Side chains at a helical interface

The target is a cyclodeaminase/cyclohydrolase family protein from Bacilli: MHAESARLQESLLAAIDKDTEAFNLVSAVFDMPKETEEDKAARREAMQNALKEATKSPYGMMEDILAALQTTQKAVGKSNTNAASDLGVAALNLKAGLQGAWLNVLINLSGVKDEAFVADYRSKGEELLQKGCSLADEIYQEILKVV

The starting binder is a 94-residue minibinder: QLPSGLGAMLAALARPLRSSDDDDDFRIKLIAALFDLLAFLSSMFSRLVRLALADDDDGSDDEEKRREFKEMRKELREIRKLLKDFLKALRRRQ

The predicted pose of the binder on its target:
Amino acid sequence: MHAESARLQESLLAAIDKDTEAFNLVSAVFDMPKETEEDKAARREAMQNALKEATKSPYGMMEDILAALQTTQKAVGKSNTNAASDLGVAALNLKAGLQGAWLNVLINLSGVKDEAFVADYRSKGEELLQKGCSLADEIYQEILKVV
Amino acid sequence: QLPSGLGAMLAALARPLRSSDDDDDFRIKLIAALFDLLAFLSSMFSRLVRLALADDDDGSDDEEKRREFKEMRKELREIRKLLKDFLKALRRRQ
Repeated sequence: MHAESARLQESLLAAIDKDTEAFNLVSAVFDMPKETEEDKAARREAMQNALKEATKSPYGMMEDILAALQTTQKAVGKSNTNAASDLGVAALNLKAGLQGAWLNVLINLSGVKDEAFVADYRSKGEELLQKGCSLADEIYQEILKVV
Repeated sequence: QLPSGLGAMLAALARPLRSSDDDDDFRIKLIAALFDLLAFLSSMFSRLVRLALADDDDGSDDEEKRREFKEMRKELREIRKLLKDFLKALRRRQ
């Protein structure tokens, strides 16, 4: 339990850094010159790169949230009744975070011109969404039986 | 407006820990709430991404967007520091 919790904590710390890096890439585009056609082309390329990184960050959160749901599921059978509701609350929060991260993936993908990148992340993200939502619902229903 | 998970996290911080199993479940709940909060903060960032995509023109829109990005960057840096400090403090209680 402690090793898995520590891994999730490190994943969350890394996710915070990755989100900040993606934000910095987008913010930096506003500092780029836009006077010439060469300038404008460089800005468009930089924005496409920043949008891809901005997509990868919430996608990575979806992966981390699925892993957290799997950890939460393992904990369900080991909890005493005083702590069981904590795992139900965790499942609900992770589901909300999963769905929120998916919306962020979709928003950022809408600006990406690389069609292969878009198709790849739509496919992978929908799979994570379906798995994570199903697992979260299963955990919550199991907790309702014992509280 | 804060995500519902933040409220649950703050309430949980007021509870004394009773056993190692309770500590594990408590940590799972806190980490889950922090993932939800991070997704919420990322949605604010996504709004600024949409603003950046809409503007290739000169003018006050660029200045306002640049100021808005600077303010958001400062706020995210401060919140990130608080979250990282909190996570490190949580680890010390192990």

The site is mostly helical, with nonpolar target residues such as Leu12, Phe23, Phe30 and Leu87 interspersed with charged ones such as Asp19 and Lys34. The binder meets it with its second and third helices. All structures and binding effects here are computed, not measured. Each variant is compared with the baseline, the best design so far.

We begin with binder Ser42 to Gln and Asp58 to Ser. Ser42 hydrogen-bonds to target Asp19 and Asn104, while Asp58 grazes target Lys34. If we introduce both, we see tighter predicted binding, and they enter the baseline. Gln42 bonds to target Asp19 and Ser57 and lies against Pro58, while Ser58 has no steady partner. Glutamine's longer reach may help, though the pair cannot be separated.

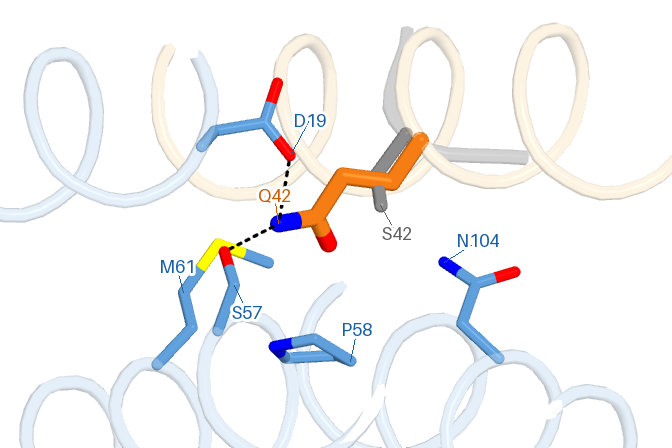
Ser42 to Gln near target Asp19, Ser57 and Pro58, with the old side chain gray, the new one orange and target residues blue. Only one of the repeated predictions is pictured each time, with dashes for its possible hydrogen bonds; the description keeps to bonds found in a majority of the models.

Binder Ala33 to Leu comes with Asp62 to Glu. Ala33 brushes target Asn93, and Asp62 forms a salt bridge with target Lys34. This variant's predicted binding is on par with the baseline's, so neither is kept. Both new residues only skim those partners, suggesting that the bridge is dispensable.

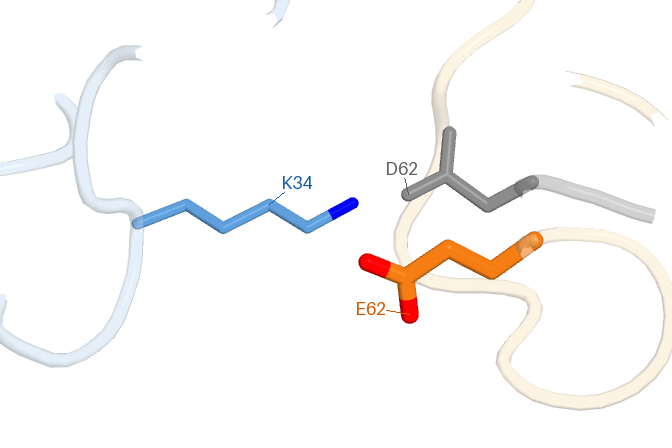
Asp62 to Glu beside target Lys34.

Binder Arg66 bonds to the backbone of target Phe30 and pairs with Asp31, while binder Lys84 touches target Leu13 and Ile16 and pairs with Asp17. With Arg66 to Lys and Lys84 to Asn, the modelled association seems to deteriorate, and we discard both. Lys66 merely rests on Phe30, and Asn84 hardly reaches Leu13. Losing the salt bridges to those aspartates is a plausible cause.

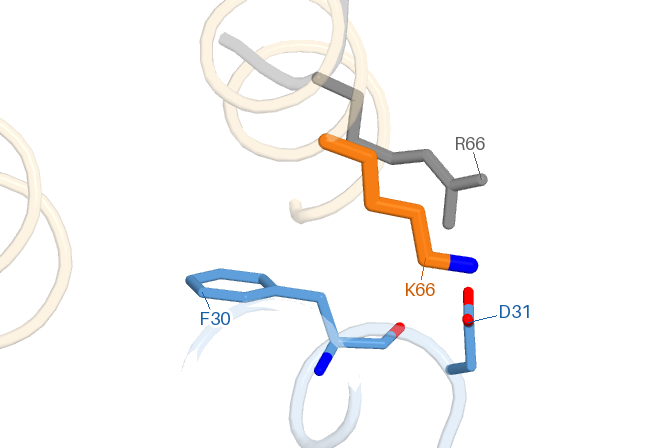
Arg66 to Lys beside target Phe30 and Asp31.

Binder Ala33 lies at the edge of target Asn93, and binder Phe45 sits against target Phe23 and Val26. With Ala33 to Phe and Phe45 to Tyr, the binder is predicted to grip about the same, and the baseline stands. Phe33 adds no real contact. Tyr45 bonds to target Asp19 but leaves Val26, perhaps an even trade.

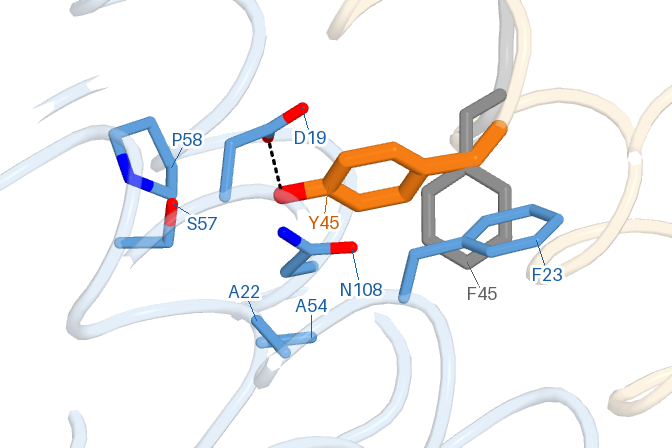
Phe45 to Tyr near target Asp19 and Phe23.

Binder Asp55 has no steady partner, and binder Leu76 touches target Phe23. If we introduce Asp55 to Tyr and Leu76 to Tyr, predicted binding tightens, and both are carried forward. Tyr55 lies against target Phe30 and Lys34, making a backbone hydrogen bond with the lysine. Tyr76 keeps Phe23 and bonds to target Asp19. A ring tipped with a hydroxyl probably suits this meeting of aromatic and acidic surface.

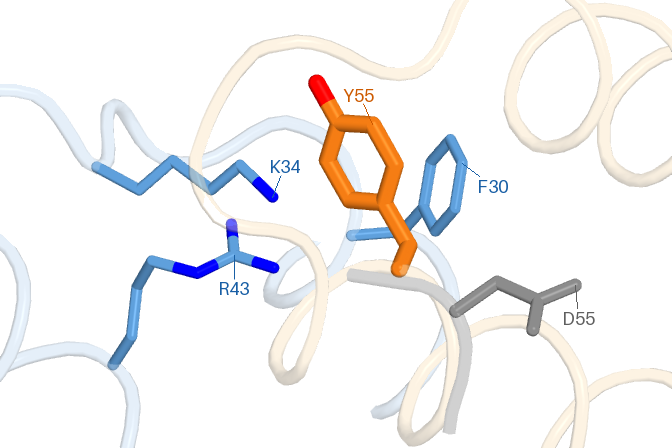
Asp55 to Tyr near target Phe30, Lys34 and Arg43.

Now take binder Lys29 to Leu and Ser46 to Phe. Lys29 pairs with target Asp86 and touches Val89, and Ser46 bonds to target Asn104. Predicted binding matches that of the baseline, which is unchanged. Leu29 covers target Asp86, Val89 and Ala90, and Phe46 meets Ile107, so nonpolar contact may offset the lost polar bonds.

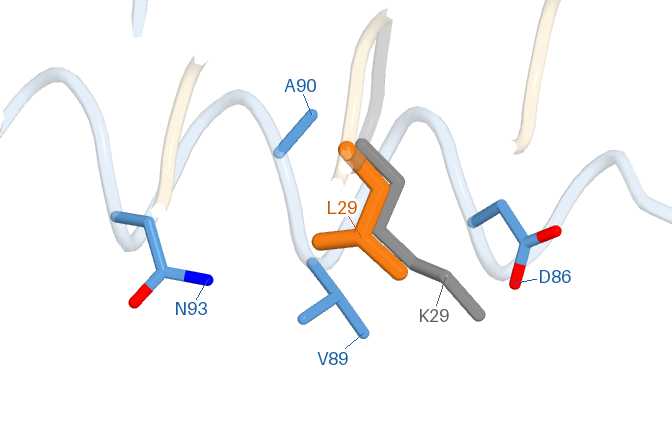
Lys29 to Leu near target Asp86, Val89 and Ala90.

Binder Leu34 touches target Leu12, and in this baseline binder Arg66 simply leans on target Phe30. With Leu34 to Val and Arg66 to Tyr, the computed association appears to weaken, and both are dropped. Each keeps its partner, but binder Tyr55 loses target Lys34 and binder Leu83 loses target Ile16. The cost may be indirect, perhaps from a second ring crowding the Phe30 region.

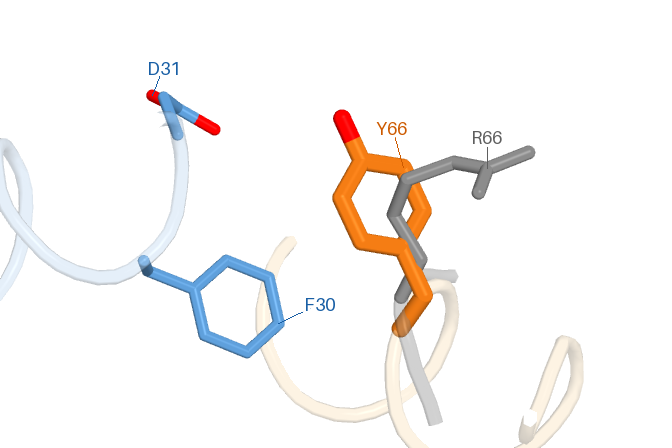
Arg66 to Tyr beside target Phe30 and Asp31.

Binder Phe35 nestles among target Leu12, Met61, Asp64, Ile65 and Leu94, while binder Leu87 touches target Leu12 and Leu13. With Phe35 to Gln and Leu87 to Val, the predicted grip is about the same, and neither is adopted. Val87 keeps its partners, but Gln35 retains only Ile65. Although binder Ala39 gains target Met61, the contacts do not explain why losing the ring costs so little.

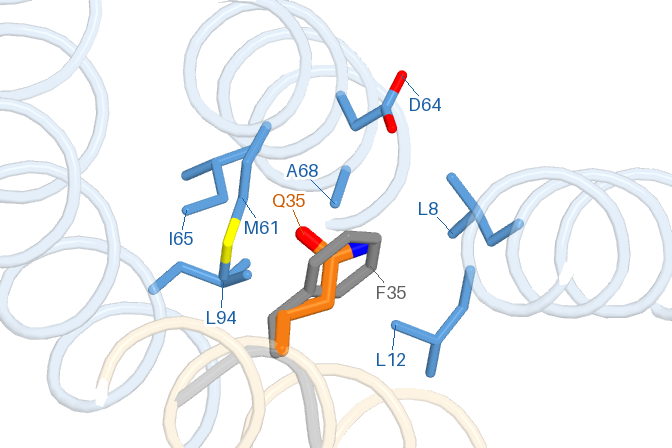
Phe35 to Gln among target Leu12, Met61, Ile65 and Leu94.

Binder Leu51 has no lasting target contact, whereas binder Tyr55 engages target Phe30 and Lys34. If we introduce Leu51 to Ile and Tyr55 to Asp, we see steady predicted binding and keep the baseline. Ile51 also lacks a partner. Asp55 now touches Phe30 and forms salt bridges with target Lys34 and Arg43. This near reversal hints that Tyr76 supplied much of the earlier gain.

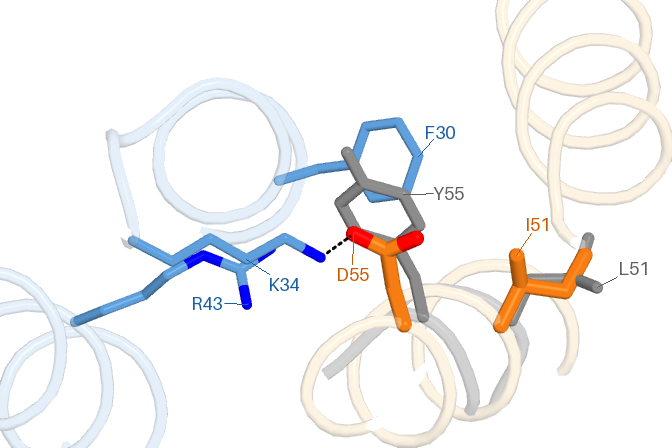
Tyr55 to Asp and Leu51 to Ile, with target Phe30, Lys34 and Arg43.

Consider binder Asp36 to Ile and Leu38 to Ile. Asp36 skims target Asn93, Ala96 and Gly97, and Leu38 contacts target Leu12, Ala15, Ile16 and Met61. Computed binding is level with the baseline's, so we keep neither. Ile36 settles against Asn93 and Ala96, while Ile38 gives up Ala15, small shifts that may cancel.

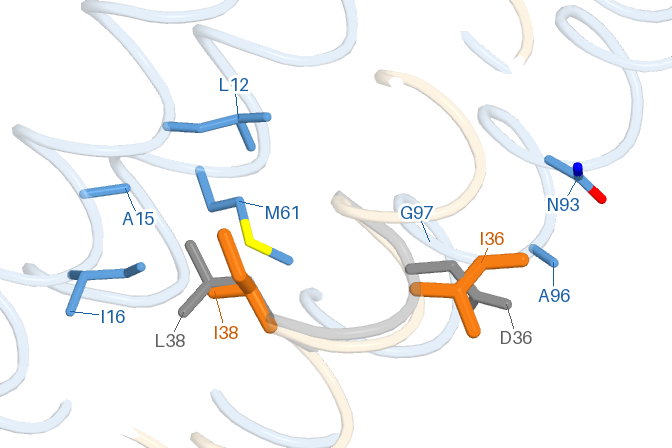
Leu38 to Ile and Asp36 to Ile, with target Leu12, Ile16, Met61, Asn93 and Ala96.

Binder Asp25 bonds to target Ser79, and both it and binder Ile28 touch target Leu87. With Asp25 to Ala and Ile28 to Leu, the modelled association seems to improve, and both join the baseline. Ala25 fits against target Ala83 and Leu87, Leu28 makes only glancing contacts, and binder Asp22 bonds to target Asn80. Removing a charge from a nonpolar patch near target Asp86 may help, though neither substitution is tested alone.

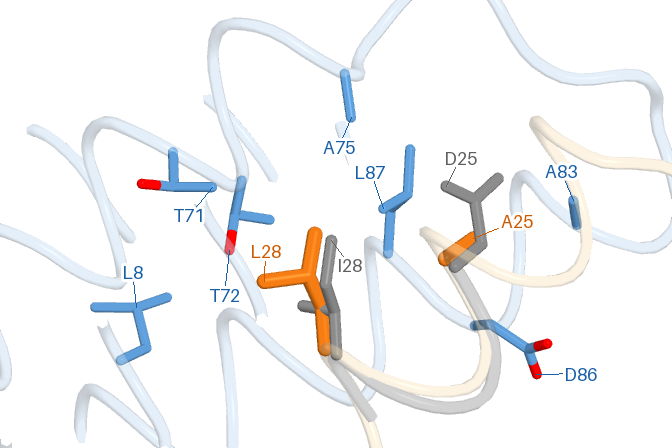
Ile28 to Leu and Asp25 to Ala near target Ala83, Asp86 and Leu87.

Binder Val49 touches target Val26, and binder Arg91 pairs with target Glu10. With Val49 to Ala and Arg91 to Gln, the binder is expected to grip much as before, and the baseline stays. Ala49 meets target Met47 and Gln91 meets target Gln9, so new partners may compensate for old ones.

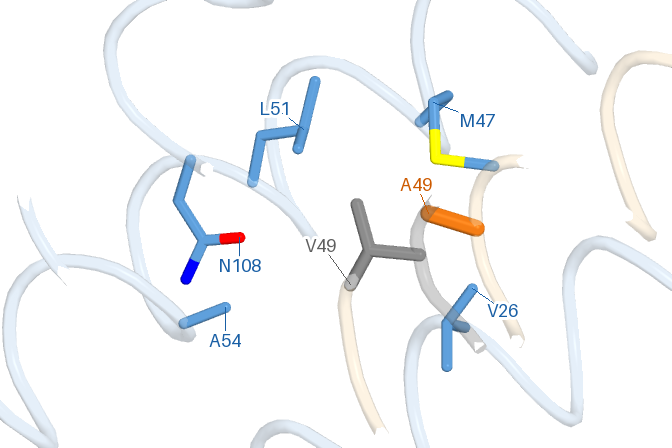
Val49 to Ala near target Val26 and Met47.

Binder Leu48 rests on target Phe23, and binder Asp56 pairs with target Arg43. If we introduce Leu48 to Asp and Asp56 to Glu, predicted binding is far looser, and both are rejected. Glu56 preserves the salt bridge, but Asp48 has no steady partner. Binder Phe45 also loses target Ala54, and binder Tyr55 loses target Phe30. The likelier culprit is Asp48, since a carboxylate is costly to bury beside an aromatic ring.

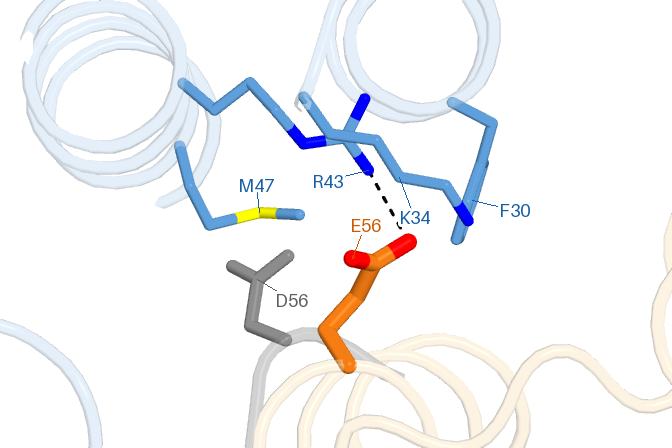
Asp56 to Glu near target Lys34 and Arg43.

Next come binder Arg27 to Tyr and Leu34 to Ala. Arg27 grazes target His2 and Ser5, and Leu34 touches target Leu12. Predicted binding is comparable to the baseline's, and neither is retained. Tyr27 stays peripheral, and Ala34 still reaches Leu12. That tolerance of a small residue points toward Tyr66 as the problem in the Val34 variant.

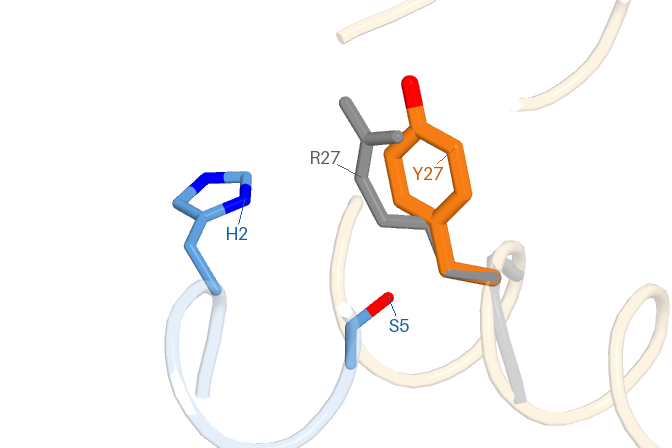
Arg27 to Tyr beside target His2 and Ser5.

Binder Gln42 bonds to target Asp19 and Ser57, and binder Arg50 lies along target Ile107. With Gln42 to Arg and Arg50 to Leu, the predicted association worsens, and we set both aside. Leu50 keeps Ile107. Arg42 forms a salt bridge with Asp19 but loses Ser57, and binder Leu38 loses target Ala15. Arginine may be too bulky here despite its complementary charge.

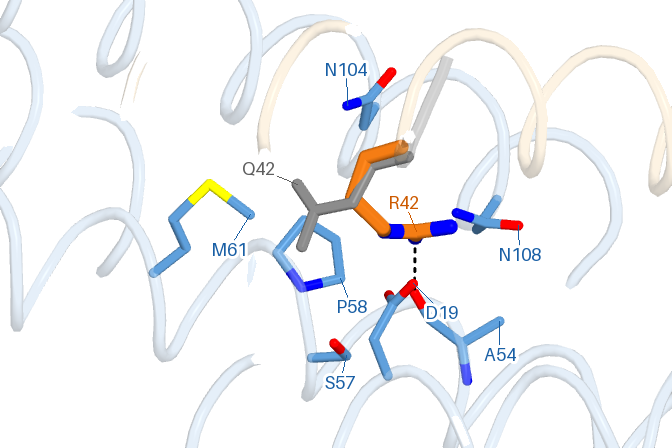
Gln42 to Arg among target Asp19, Ser57, Pro58 and Met61.

Binder Lys65 brushes target Phe30, while binder Arg73 touches target Phe23, bonds to Ser27 and pairs with Asp31. With Lys65 to Arg and Arg73 to Lys, the modelled grip is about the same, leaving the baseline in place. Arg65 remains marginal, and Lys73 keeps all but the salt bridge, which apparently matters little.

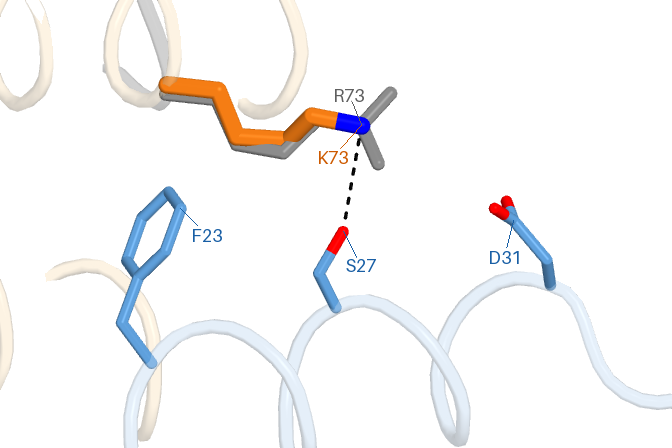
Arg73 to Lys near target Phe23, Ser27 and Asp31.

The best design carries Asp25 to Ala, Ile28 to Leu, Ser42 to Gln, Asp55 to Tyr, Asp58 to Ser and Leu76 to Tyr. It is predicted to bind far better than the start, with a confidently modelled interface: QLPSGLGAMLAALARPLRSSDDDDAFRLKLIAALFDLLAFLQSMFSRLVRLALAYDDSGSDDEEKRREFKEMRKEYREIRKLLKDFLKALRRRQ

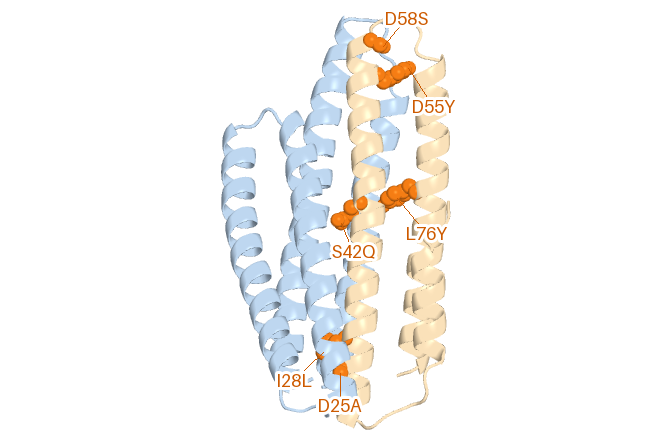
The final complex, with the target pale blue, the binder pale orange and the substituted side chains as orange spheres.

Remembering that every substitution came in a pair, we can summarize what the predictions favor. Around target Phe23 and Asp19, they favor binder Leu48, an aromatic residue at 45, and hydrogen bonds from Gln42 and Tyr76. Near target Leu87, they favor Ala25 together with Leu28. Binder Phe35 and Leu38 cover the patch around target Leu12 and Met61, though both tolerate the replacements tried, and position 55 accepts tyrosine or aspartate. Keep binder Arg66 by target Phe30 and Lys84 by target Asp17. Extra bulk at binder positions 27 and 33 brings no evident gain. The predictions argue against arginine at 42, tyrosine at 66 and, most of all, aspartate at 48.